# Shaping a minibinder against an ArsR-type domain

The target is an HTH arsR-type domain-containing protein from Micrococcaceae.

Target sequence: MPLSLVLHCLLFQTRRLGGECSRTFKPTFRAIDNGKQLAADITAARDRWKDSIKARRDAAAWKIADLLARQPVVNAQLLESRLGLAPATIWRQMQVLEDAGVVQGFDKFKRGRHWRSDEILKALDAFADRSGSPH

Starting binder: DEEDEDEEETEEERELRELILKKHQAFSQKKGRALSLLQELIAGDGPNNPKDLANVAHLLATFASSWKRFRKFLKKYSPKHGPRFAREFIQ

This is the structural model for those sequences.
Amino acid sequence: MPLSLVLHCLLFQTRRLGGECSRTFKPTFRAIDNGKQLAADITAARDRWKDSIKARRDAAAWKIADLLARQPVVNAQLLESRLGLAPATIWRQMQVLEDAGVVQGFDKFKRGRHWRSDEILKALDAFADRSGSPH
Amino acid sequence: DEEDEDEEETEEERELRELILKKHQAFSQKKGRALSLLQELIAGDGPNNPKDLANVAHLLATFASSWKRFRKFLKKYSPKHGPRFAREFIQ
Repeated sequence: MPLSLVLHCLLFQTRRLGGECSRTFKPTFRAIDNGKQLAADITAARDRWKDSIKARRDAAAWKIADLLARQPVVNAQLLESRLGLAPATIWRQMQVLEDAGVVQGFDKFKRGRHWRSDEILKALDAFADRSGSPH
Repeated sequence: DEEDEDEEETEEERELRELILKKHQAFSQKKGRALSLLQELIAGDGPNNPKDLANVAHLLATFASSWKRFRKFLKKYSPKHGPRFAREFIQ
């Protein structure tokens, strides 16, 4: 059953049954809509990445981009452990992603590079800000 | 590779950096679970009863609150006394 039909059913039940259901349903509806917007923002970023990444279809850059959508701050150690990538591969592929505007390097301490996806982090900030306030 | 292993990052700064990354990873797992369950509801493949909707809504609200608390945690490390890593994470 589609989510929109379930939400419509809950709305009709709430109005028929009184205020207790209405109070619970309103925060539920807002939370679901905020979640849908976050998912849409992440999908939109990934769609832009499909156009901007210049790499072969089998390049590790695509697996790294998928990981960034789930966890927008990464370093080389994480990429090695999660994706099984050699350090030389990581260096080359993160350059591809940086050139495509997918990530930005930060924290220039000698222990290595960290990278972040500003698009995903901004989506998380916007999601969290919406969750705390009624419109 | 690293250029410099001198005093630029103290042991306390390294420990904070590692803590920040651990918290970020834990938050990302919570986000992943909540969004995965939301996608299952949208696809209509499971029962879409009020309990399932309430559970997903709760998970979404919980990870939003966790993200807000994480941002607040990072902001405690102000530019004057905060390590560079924490400042650049939230920039």

Every structure and binding outcome here comes from computation, not experiment.

## The central helices

L35V/K68R, placed in the starting design, our baseline, sharply lowers predicted binding. The binder's Leu35 rests against target Leu38, which the shorter valine only grazes. Arg68 keeps the lysine's hydrogen bond to the backbone of target Ala128 but loses its packing there. Either loss could be responsible.

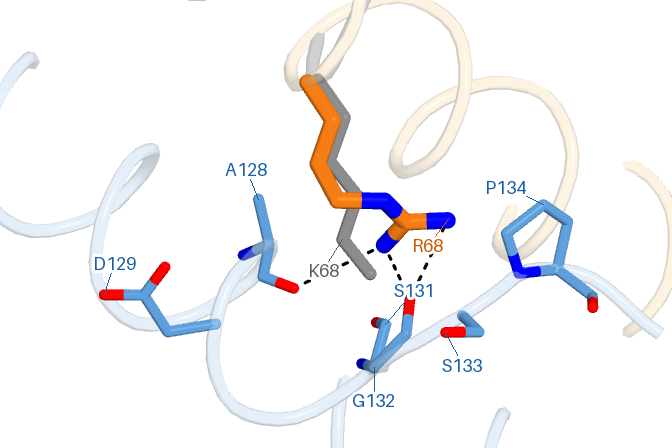
K68R near target Ala128 and Asp129, with the old side chain gray, the new one orange and target residues blue. Only one of the repeated predictions is pictured each time, with dashes for its possible hydrogen bonds; a bond that most other predictions lack is treated as absent in the text.

The binder is next altered by K31Q/L38Q, and its predicted grip is greatly loosened. In the baseline, Lys31 hydrogen-bonds to the backbone of target Ala69 and Arg70, while the binder's Leu38 lies against target Ile32, Gly35 and Lys36. The mutant cannot be placed with confidence, so the cause is uncertain, though a polar amide is a poor substitute for leucine on a largely nonpolar surface.

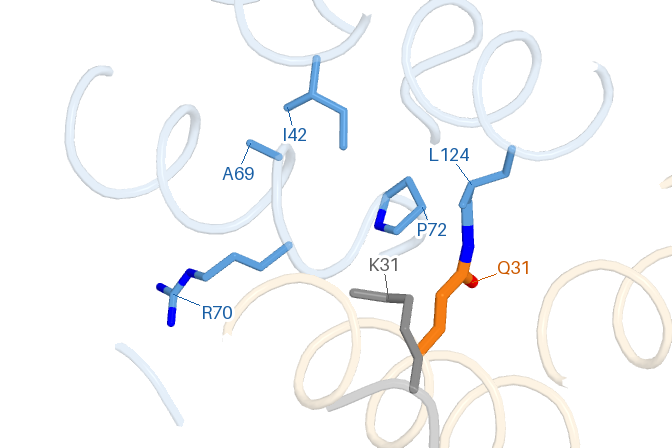
K31Q beside target Ala69, Arg70 and Leu124.

## The edges of the interface

The E8A/E88Q mutant is predicted to bind far less avidly than the baseline. The binder's Glu8 only brushes target Phe109, but Glu88 packs against target Phe106 and hydrogen-bonds with Asp107 and Arg116. Neither replacement holds a lasting contact. Removing the charge repulsion between Glu88 and target Asp107 evidently does not make up for the losses.

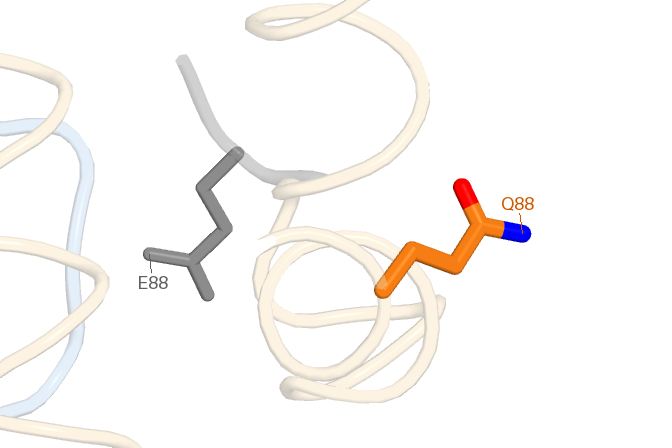
E88Q, with the old binder laid onto the new pose and no target residue near enough to draw.

Modelled with the target, A57R/E88Y appears to be a much weaker binder. Tyr88 retains contact with target Phe106 and Arg116. Arg57 gains a hydrogen bond to target Thr28 but gives up the alanine's contact with target Ile32. The binder shifts position, suggesting that at least one of the larger side chains does not fit the original arrangement.

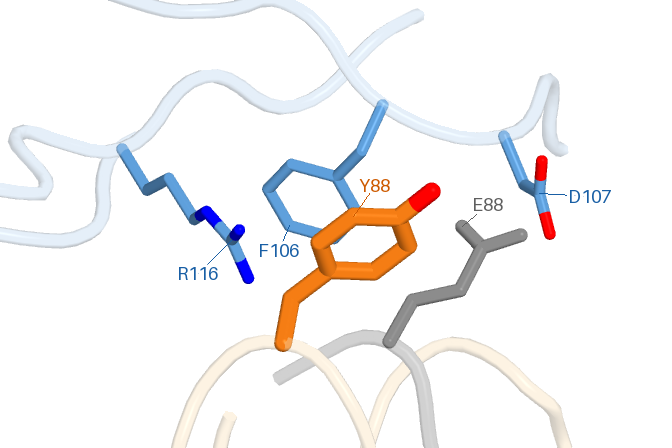
E88Y with target Phe106, Asp107 and Arg116.

Introduce E9H/Q25F and the result is a steep decline in predicted binding. Histidine gives up the negative charge that pairs the binder's Glu9 with target Arg111, and phenylalanine puts a rigid ring where Gln25 meets target Gln71. No reliable pose emerges to show which matters more.

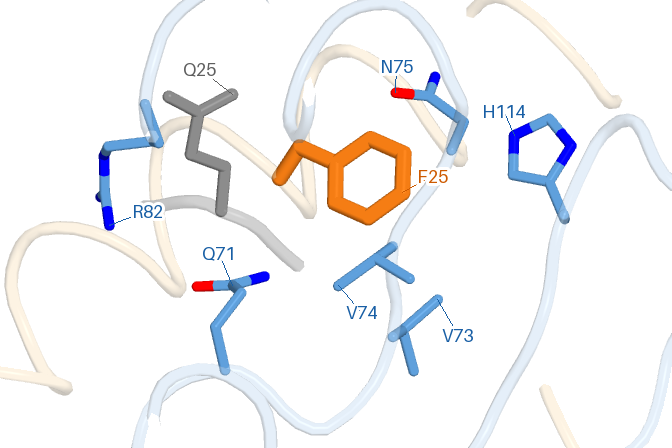
Q25F near target Gln71, Val73 and Arg82.

In the baseline, A57I/R71S shifts predicted binding very unfavorably. Serine cannot reproduce the salt bridges from the binder's Arg71 to target Asp125 and Asp129, and branched isoleucine may crowd target Thr28 and Ile32, where Ala57 fits. Both explanations are tentative because the mutant's placement is uncertain.

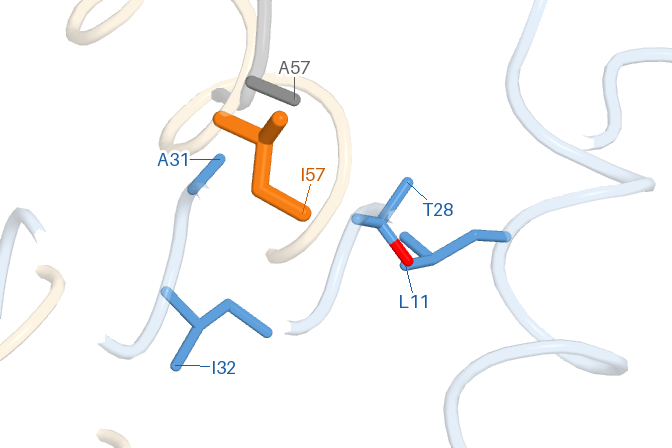
A57I beside target Thr28, Ala31 and Ile32.

## The target's strands and neighbouring helices

Altering the binder by L21F/I90L tightens its predicted grip. Of the target's residues, Leu21 packs only against His114, whereas Phe21 also reaches Val73, Val74, Asn75 and Leu78. The broad ring seems to cover a surface that leucine leaves unused. Leu90, unlike isoleucine, settles against target Leu121. Either change or both may supply the gain, and both are carried into the new baseline.

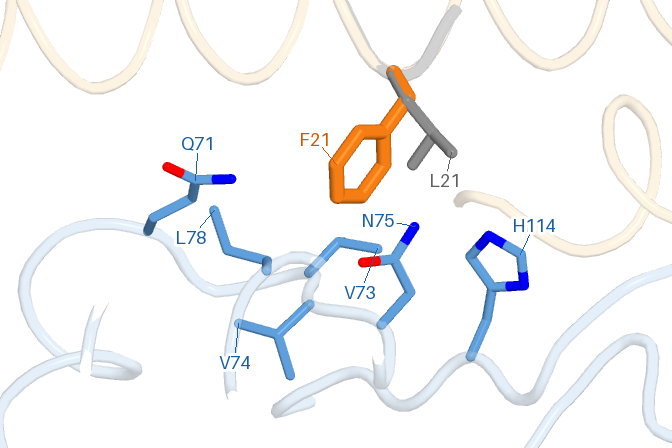
L21F among target Val73, Val74, Asn75, Leu78 and His114.

The S28F/N48W mutant is expected to bind far less well than this baseline. The binder's Ser28 touches target Gln71, and Phe28 adds target Arg70, Pro72 and Leu124. However, the pose moves, and the binder's His24 and Gln25 lose their packing on target Gln71. Trp48 finds no stable partner, where asparagine hardly had one. The ring at 28 may make its new contacts by displacing its neighbours.

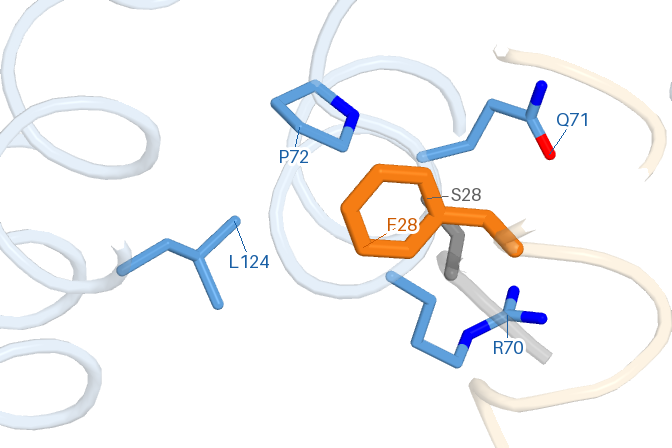
S28F with target Arg70, Gln71, Pro72 and Leu124.

In the modelled complex, L60F/W67Y looks like a weaker binder. Phe60 keeps the leucine's contacts with target Gly35 and Phe127 but loses Ile32. The binder's Trp67 spans target Leu121, Leu124 and Ala128 and hydrogen-bonds to Asp125, while tyrosine retains only Leu124. Aromatic character alone seems insufficient here, perhaps because the smaller ring lacks the indole's reach.

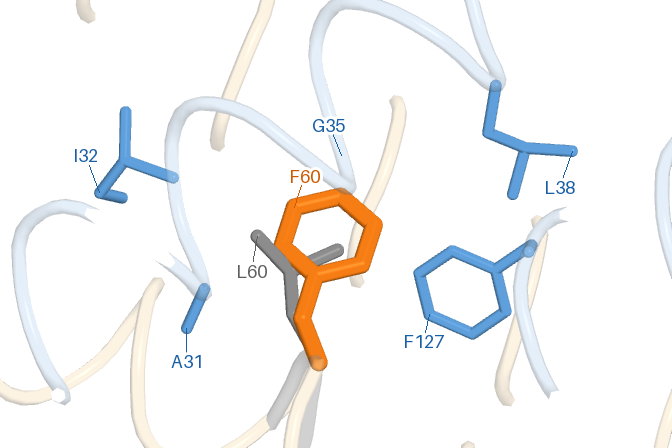
L60F near target Ile32, Gly35 and Phe127.

With G44I/F89L comes a large drop in predicted binding. The binder's Phe89 lies against target Val73 and Phe106, which leucine may cover less fully. Gly44 scarcely meets the target, but it sits in a loop that might need glycine's backbone freedom. Without a dependable pose, neither idea can be checked.

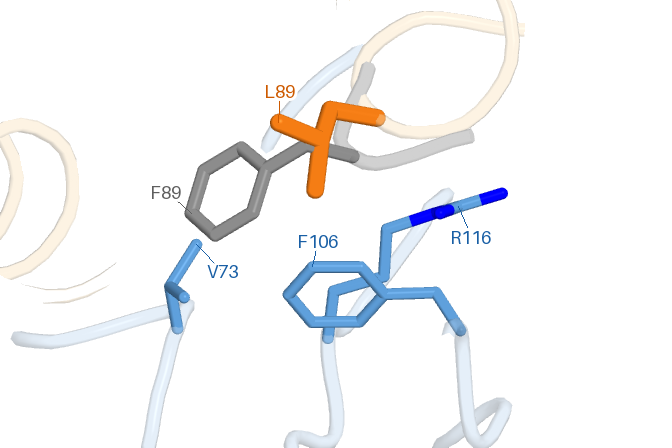
F89L with target Val73, Phe106 and Arg116.

Placing I42W/F85R in the baseline strongly disfavors binding in the prediction. Trp42 extends the isoleucine's contact with target Lys36 to Ile32 and Gly35. Arg85, however, holds none of the phenylalanine's contacts with target Phe106, Asp107 and His114. The binder shifts, and its Phe21 leaves target Val73 and Val74. A flexible, charged side chain is probably a poor match for this aromatic patch.

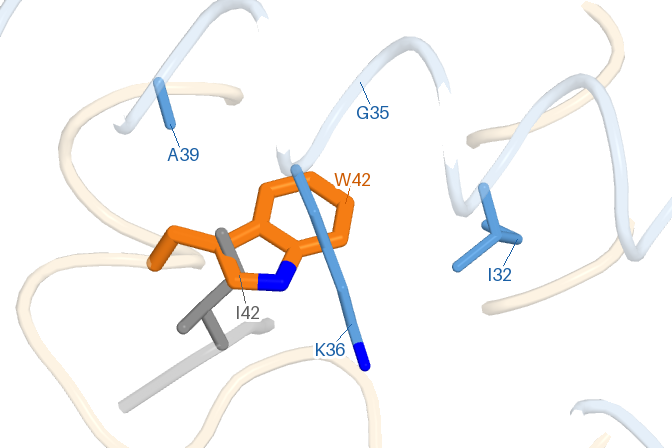
I42W near target Ile32, Gly35 and Lys36, with the old binder laid onto the new pose.

When the binder carries H24V/N48D, its computed grip is much looser. The binder's His24 packs along target Gln71, Pro72 and Val73 and hydrogen-bonds to the Val73 backbone. Valine has no polar side-chain group and keeps only the Val73 packing. Asp48 picks up target Met1, but that seems little compensation.

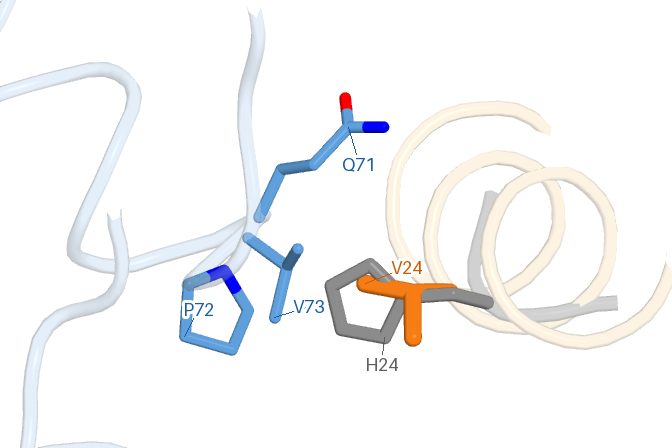
H24V against target Gln71, Pro72 and Val73.

## Helix 3 of the binder and its surroundings

The P50F/W67R mutant is predicted to bind much less avidly than the baseline. Phenylalanine adds bulk where the binder's Pro50 touches target Leu10. Arginine might in principle pair with target Asp125, but it cannot offer Trp67's broad nonpolar face to the nearby leucines. The model settles on no convincing pose, so this reading remains an inference.

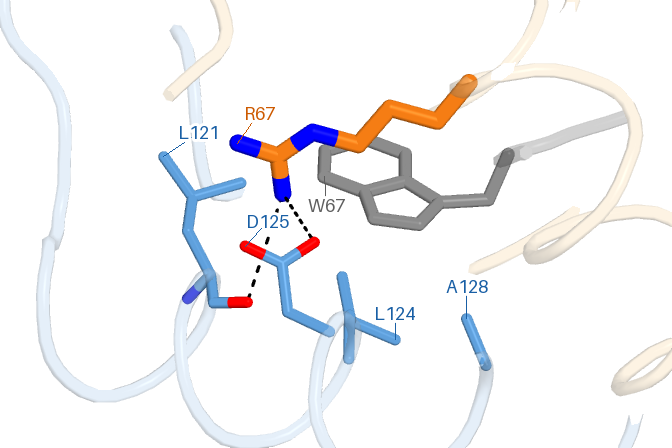
W67R near target Leu121, Leu124, Asp125 and Ala128.

Modelled on the target, L60E/F85Y appears far weaker. Glu60 gains hydrogen bonds to target Asn34 and Ser131 but abandons the leucine's packing on Ile32 and Gly35. Tyr85 keeps the phenylalanine's contacts with target Phe106 and His114, though not Asp107. The cost of taking a carboxylate out of water may outweigh its new bonds, although the tyrosine could also contribute.

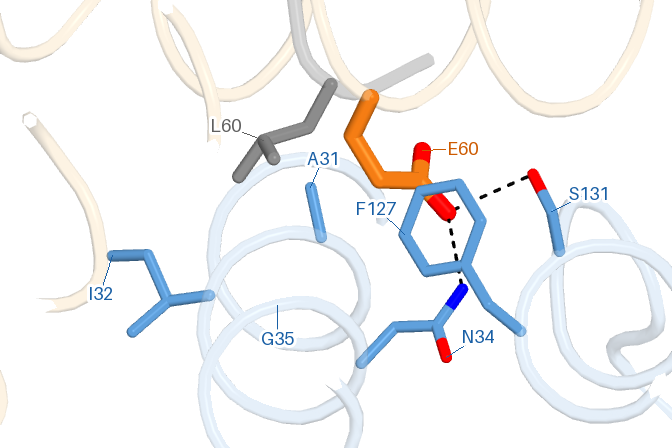
L60E among target Ala31, Asn34, Phe127 and Ser131.

Introduce L53Y/W67K and predicted binding falls sharply, with no trustworthy pose. Tyrosine may be too large for the site of the binder's Leu53, among target Leu10, Thr28 and Ile32. Lysine, like arginine, removes the indole at 67. Every mutant lacking Trp67 fares worse, although each carries a second change.

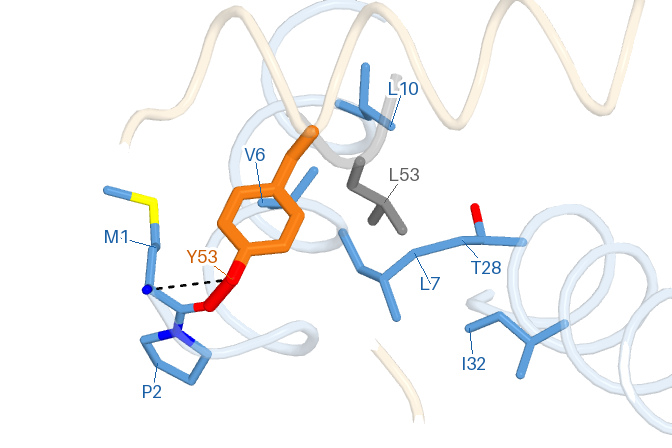
L53Y near target Leu10, Thr28 and Ile32.

I42M/P50M leaves predicted binding about where it was, and the baseline is retained. Met42 rests on target Lys36 just as isoleucine does, while Met50 exchanges the proline's contact with target Leu10 for one with target Phe25. Both peripheral sites seem to accept a flexible nonpolar side chain.

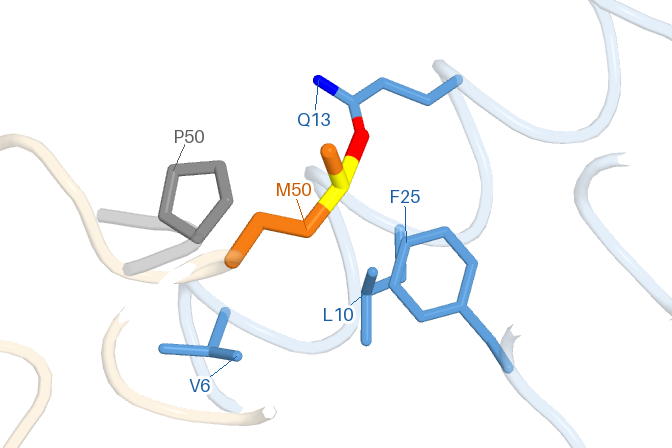
P50M near target Leu10 and Phe25.

The binder is altered by L53I/F63L, and its predicted grip tightens. Ile53 keeps target Ile32 but drops the leucine's contacts with Leu10 and Thr28. Leu63 keeps target Phe127 but drops the phenylalanine's contact with Leu124. Since contacts are lost, they do not explain the gain, and neither change can be credited alone. Both enter the baseline.

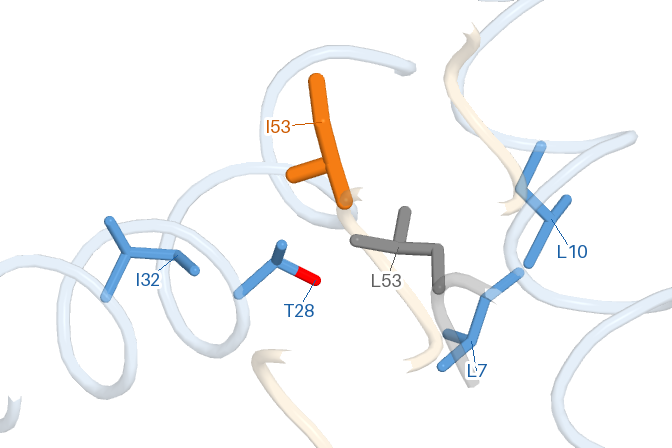
L53I with target Leu10, Thr28 and Ile32.

The K31L/P50E mutant is expected to bind about as well as this baseline, which stays in place. Leu31 forfeits the lysine's hydrogen bonds to the backbone of target Ala69 and Arg70, but packs against Arg70 and Leu124. Neither proline nor glutamate at 50 now engages the target steadily. Nonpolar packing may offset the lost bonds, so their loss alone is unlikely to explain the earlier K31Q/L38Q result.

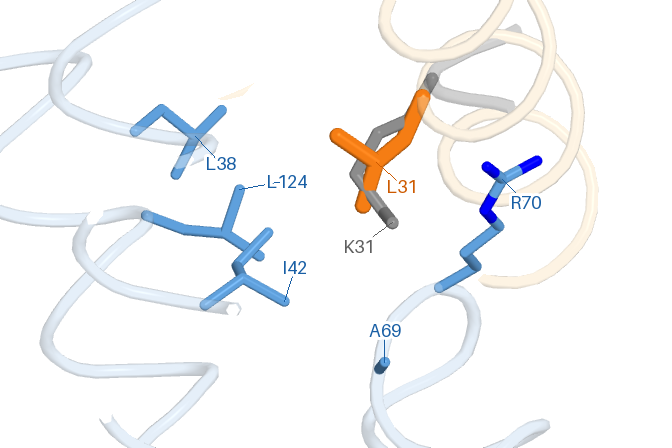
K31L beside target Ala69, Arg70 and Leu124.

## The complete interface

The best design carries L21F/L53I/F63L/I90L. It is predicted to bind better than the starting design, and its interface is modelled with confidence.

Final binder: DEEDEDEEETEEERELRELIFKKHQAFSQKKGRALSLLQELIAGDGPNNPKDIANVAHLLATLASSWKRFRKFLKKYSPKHGPRFAREFLQ

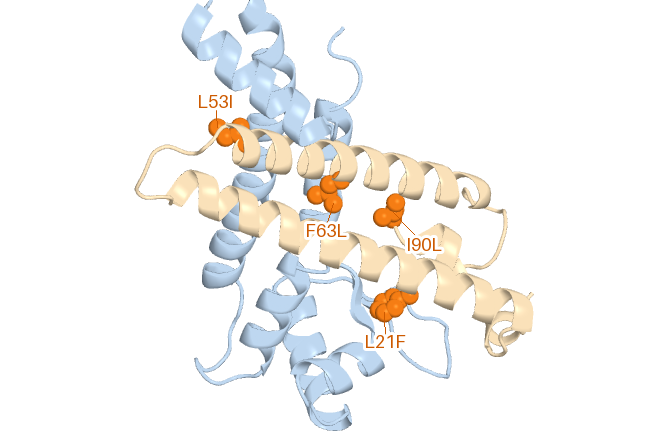
The final complex, with the target pale blue, the binder pale orange and the side chains that differ from the start as orange spheres.

Because every mutant pairs two changes, preferences at single positions are inferences. Along the target's strands, the predictions favor phenylalanine at binder positions 21, 85 and 89, together covering target Val73, Leu78, Phe106 and His114. They also favor keeping the binder's His24 for its bond to the backbone of target Val73, and Glu88 beside target Phe106 and Arg116.

On the target helix bearing Ile32, Gly35 and Leu38, they favor aliphatic side chains of moderate size: the binder's Leu35, Leu38, Ile53 and Leu60. Along the helix from target Leu121 to Asp129, the preferred binder residues are Trp67 for combined packing and hydrogen bonding, Leu63 and Leu90 for nonpolar contact, and Arg71 opposite the two aspartates. Binder positions 31, 42 and 50 appear more accommodating, with leucine accepted at 31, methionine at 42, and methionine or glutamate at 50.

The predictions argue against bulk at the binder's small Ser28 and Ala57, polar or charged replacements at its positions 38, 60 and 85, and giving up Trp67. Added contacts appear useful only when the rest of the binder stays seated.